Side-chain swaps in a minibinder for a bacterial response regulator

The target comes from a bacterial response regulator containing CheY-like receiver, AAA-type ATPase and DNA-binding domains.

Target sequence: MTLVLYVDDDAMSLKLLEKTSLLLGYEVLICPSPKRSIALACEKQPNVIVVDMNMHEMDGVTLIRALRNQADTRHIPVLVLSATETAVGQPSSMAAGANGYLSKPVDFDELSQAIDRVLAMQK

Starting binder: DDSFIDDIKDLLRKRGSPTAKLVLEILEAMDDKMKEKLRKYVEKAAAKTGITAERRLRAYEYYILKFAFLNFDDDDDDDDLVRFRRRRRQ

All structures and outcomes here were computed rather than measured, so real binding may differ.

The first mutant was L57F, at a position in the binder's fourth helix with no steady target contact. Judged against the starting design, it conferred diminished predicted binding. The mutant could not be placed reliably on the target, and the contacts do not explain why.

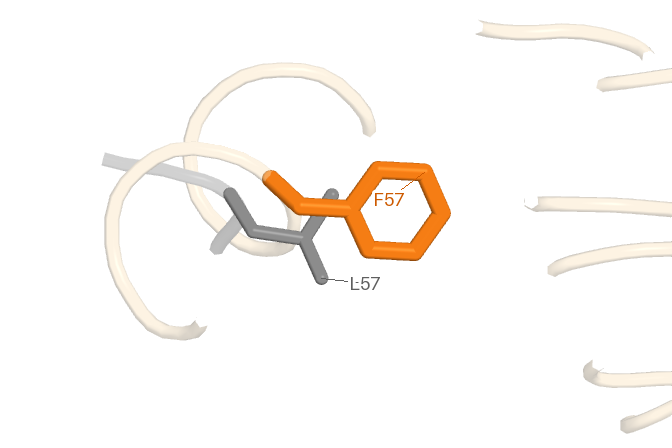
L57F, with no target residue near enough to draw; close-ups show old side chains in gray, new ones in orange and target residues in blue. Only one of the repeated predictions is pictured each time, with dashes for its possible hydrogen bonds; some don't hold up in repeat predictions, and the text doesn't count them.

E54R reversed a charge in the same helix, also without a steady target contact. What followed for predicted binding was impairment. The binding position became uncertain, for no reason evident at the interface.

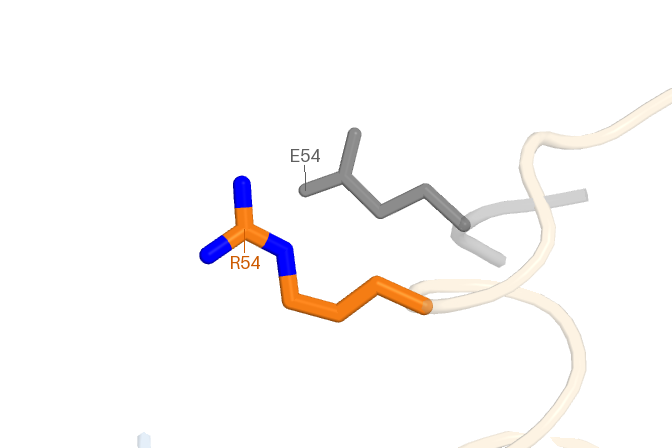
E54R laid onto the earlier design's pose, with no target residue close enough to draw.

E61Q/K66S/L70A changed three fourth-helix residues. E61 sat near the target's like-charged D107 and D109, K66 lay against its L16, and L70 against its M12 and K15. The predicted hold was about unchanged, and the starting design remained the current lead. All three new side chains only grazed the target, but the binder shifted: its R58 reached target V106, and its F69 made a backbone hydrogen bond to target K15. Reduced repulsion and new contacts may have offset the lost packing.

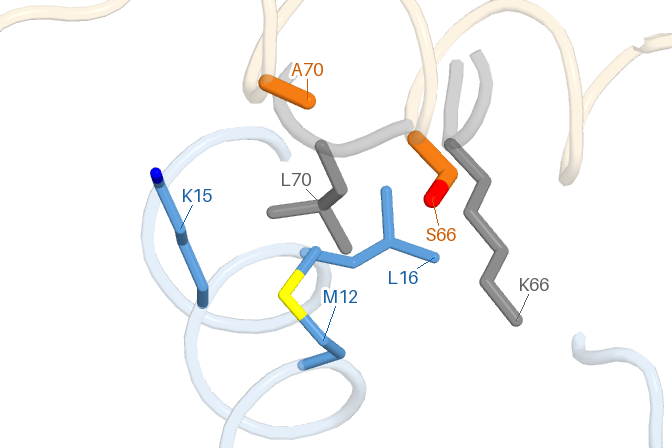
L70A and K66S beside target M12, K15 and L16.

K66W/F69L replaced the lysine on target L16 and the ring resting on target K19, T20 and L23. This binder was predicted to grip worse, and had no dependable placement. Tryptophan may have crowded the surface, or leucine may have covered less of it than the ring.

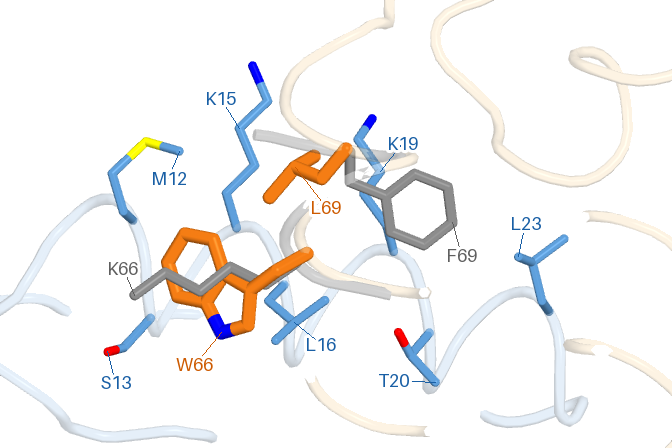
F69L and K66W with target M12, K15, L16, K19, T20 and L23.

In P18I/R58A/Y62E, the second-helix P18 had only brushed target L24 and D109. In the fourth helix, R58 had leaned on target D107 and formed a salt bridge with E110, while Y62 covered target L16, P105 and V106. The modelled complex was less stable, and its arrangement unclear. Removing a positive charge near acids and putting a negative one on a hydrophobic patch were both plausible costs.

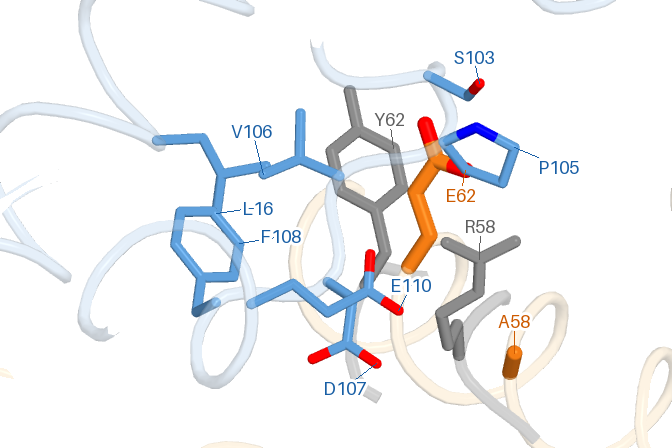
Y62E and R58A near target L16, P105, V106, D107 and E110.

R58E/Y62M/L70R changed that same arginine and tyrosine, plus the leucine on target M12 and K15. The variant showed greatly reduced predicted binding, with no trustworthy position on the target. Glutamate would have faced the target's acids and arginine its K15, so repulsion may have compounded the loss of the ring.

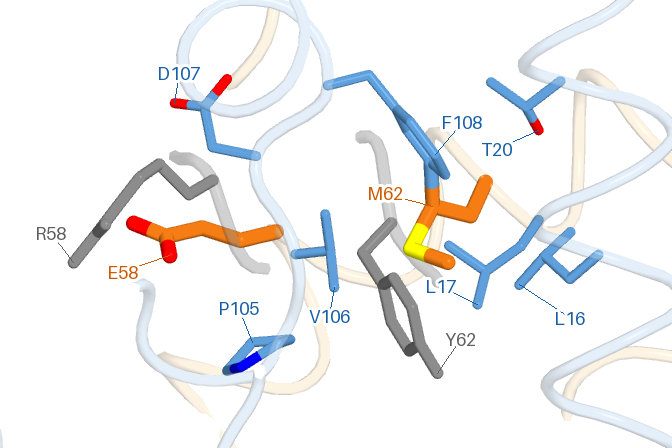
Y62M and R58E near target L16, P105, V106, D107 and F108.

P18G changed only the proline skimming target L24 and D109. Against the current lead, it conferred diminished predicted binding and left the placement in doubt. With so little contact to lose, the cost may have come from glycine loosening the backbone between binder S17 and T19, both hydrogen-bonded to target D109.

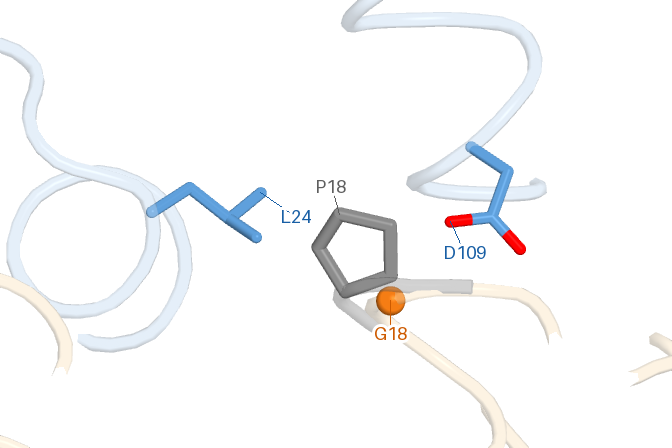
P18G beside target L24 and D109.

R15K/L22I/A29L came next. Binder R15, in the first helix, formed salt bridges with target D107 and D109. In the second helix, L22 touched target L23, and A29 had no steady contact. The result was enhanced predicted binding, making this the current lead. The binder shifted, lysine kept the salt bridges, and isoleucine reached both L23 and L24 of the target, while L29 stayed out of contact. Broader hydrophobic coverage may have helped, though no swap was tested alone.

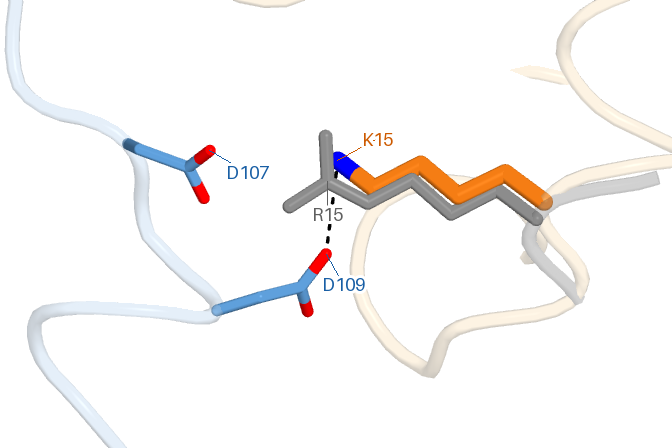
R15K with target D107 and D109.

I22T then altered that isoleucine on target L23 and L24. The predicted hold loosened, and no reliable complex emerged. Threonine is branched like isoleucine but smaller and polar, probably a poor partner for leucines.

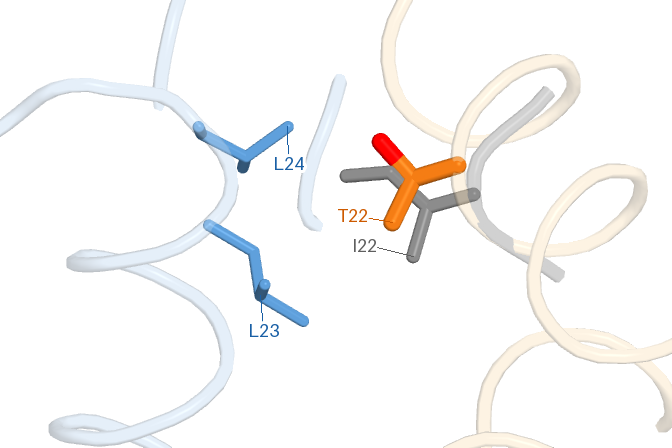
I22T next to target L23 and L24.

S17N/Y62V/R85Y replaced the loop serine hydrogen-bonded to target D109, the tyrosine over target L16, P105 and V106, and a fifth-helix arginine with no steady contact. This binder was predicted to grip far worse and could not be positioned with confidence. Valine may have been too small for the tyrosine's patch, although either other swap could have contributed.

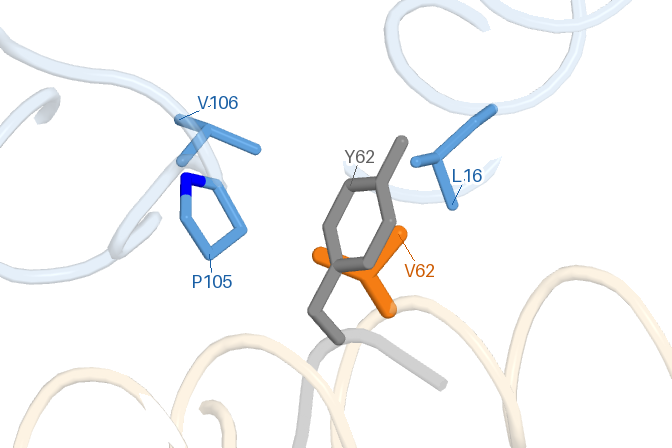
Y62V with target L16, P105 and V106.

R85V changed that unengaged arginine alone. The modelled complex was far more stable, and the mutant became the current lead. Valine settled against target L23 and the binder shifted. Its V82 met target K19 and L23, and its R86 hydrogen-bonded to the backbone of target L22, while its F69 left L23. A compact hydrophobic side chain probably let the fifth helix join the interface where a long, charged one had not.

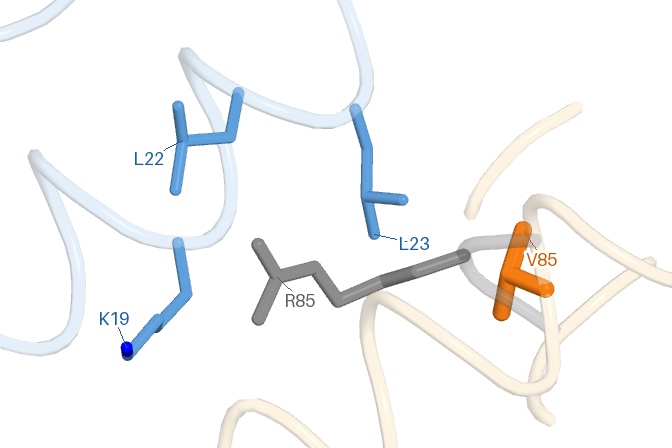
R85V near target K19, L22 and L23.

L70A/D79K/D80S shortened the leucine on target M12 and replaced two loop aspartates that had no steady contact. The variant showed improved predicted binding and took over as the current lead. Alanine still touched M12, K79 and S80 stayed unengaged, and binder D73 gained a salt bridge with target K19. L70A had also appeared in a neutral mutant, so the gain may have owed something to the loop swaps repositioning D73.

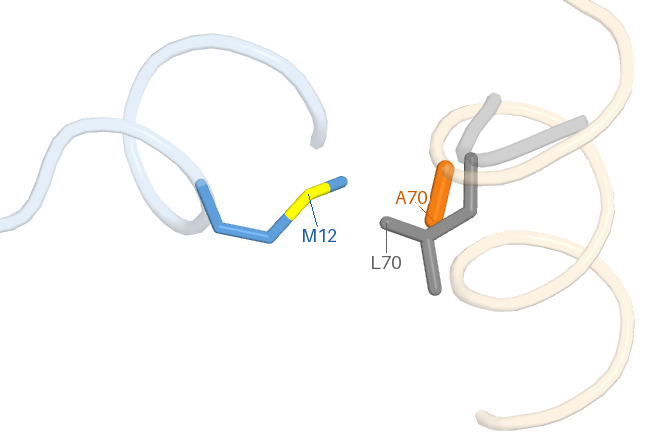
L70A beside target M12.

In A20Y/V82Q/R86E, the second-helix A20 had grazed target D109, V82 had rested on target K19, L22 and L23, and R86 had bonded to the backbone of target L22. Against the current lead, these swaps conferred much diminished predicted binding, with no clear docking position. Glutamine is less suited to leucines, glutamate cannot donate arginine's hydrogen bond, and tyrosine may have crowded D109.

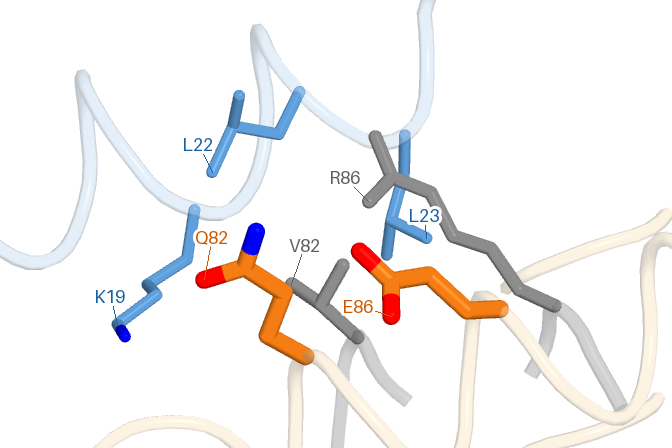
V82Q and R86E laid onto the earlier design's pose, with target K19, L22 and L23.

I22L/L29A/A70S undid two earlier swaps, at the isoleucine on target L23 and L24 and the unengaged L29, and replaced the alanine on target M12. Predicted binding was severely impaired. Leucine touched only L23, serine scarcely reached M12, and binder D73 lost its salt bridges with target K15 and K19. Binder F69 gained target T20 and L23, and binder K15 paired with target D107, but these apparently could not make up for the losses.

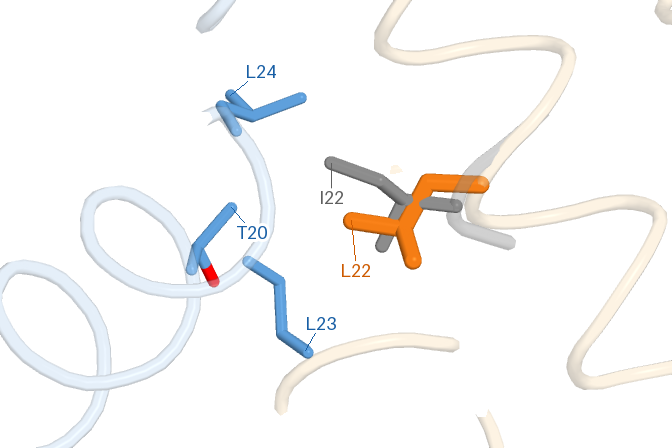
I22L with target T20, L23 and L24.

A46V/A59L enlarged two alanines without steady target contacts, one in a loop and one in the fourth helix. The predicted hold tightened, giving a new current lead. L59 reached target P105 and V46 made no steady contact, while binder R58 lost its salt bridge with target E110. Extra hydrophobic contact with the proline was a plausible source of the gain, though V46 may have helped indirectly.

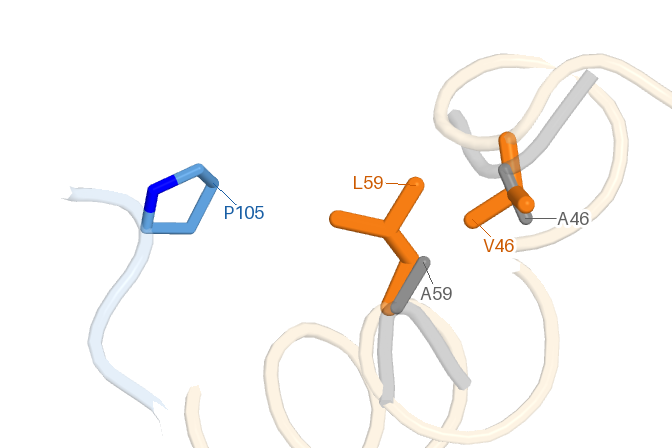
A59L and A46V, with target P105.

I22P/K66F/F69I replaced the isoleucine on target L23 and L24, a lysine now just brushing target M12 and L16, and the phenylalanine that lay on target L16 and K19 and made a backbone hydrogen bond to its K15. This binder was predicted to grip far worse, with no credible placement. Proline could have distorted the second helix, and moving the ring from 69 to 66 may have spoiled the fit.

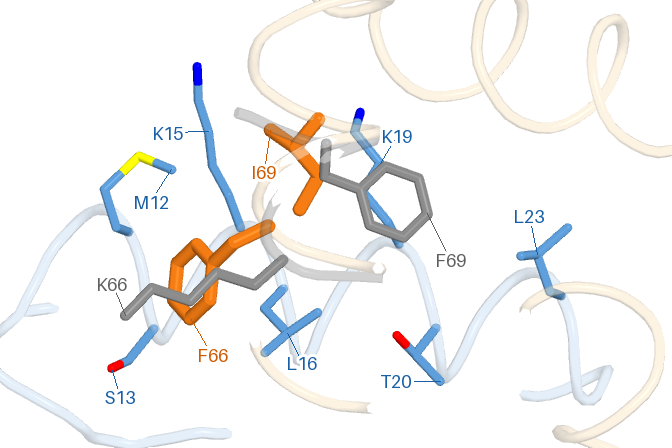
F69I and K66F near target M12, K15, L16, K19, T20 and L23.

The best design overall carried R15K/L22I/A29L/A46V/A59L/L70A/D79K/D80S/R85V. It was predicted to bind far better than the start, with a confidently modelled interface.

Final binder: DDSFIDDIKDLLRKKGSPTAKIVLEILELMDDKMKEKLRKYVEKAVAKTGITAERRLRLYEYYILKFAFANFDDDDDDKSLVRFVRRRRQ

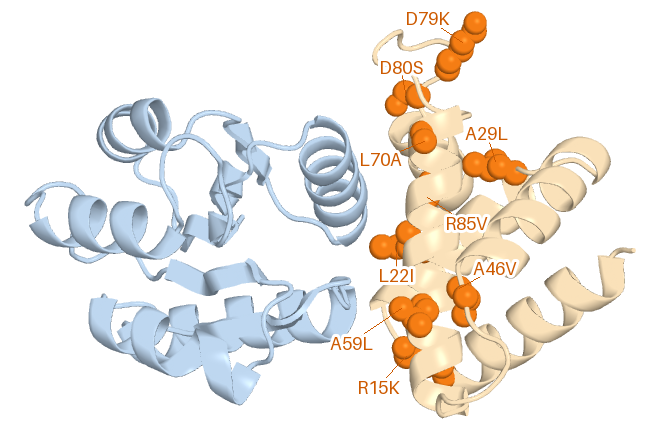
The final complex, with the target pale blue, the binder pale orange and side chains that differ from the start as orange spheres.

The predictions favor hydrophobic coverage of this target, with complementary charges around it. On the binder, that means isoleucine at 22 against target L23 and L24, and compact valines at 82 and 85 against L23, with V85 the best-isolated gain. Binder Y62 and L59 cover target P105, T19 and L65 meet F108, F69 lies on L16 and K19, and alanine suffices at 70 against M12.

The target's acidic D107 and D109 are matched by positive side chains at binder 15 and 58, and by hydrogen bonds from binder S17 and T19 to D109. Its basic K15 and K19 pair with binder D73, and K19 also with D75. Binder R86 and R89 bond to the backbone of target L22 and L23.

The predictions disfavor threonine at binder 22, glycine at 18, and L57F or E54R, despite those last two positions lacking steady target contacts. Every mutant that replaced R58, Y62 or F69 also fared worse, but always with other swaps present, so keeping them is a cautious choice whose individual value remains untested.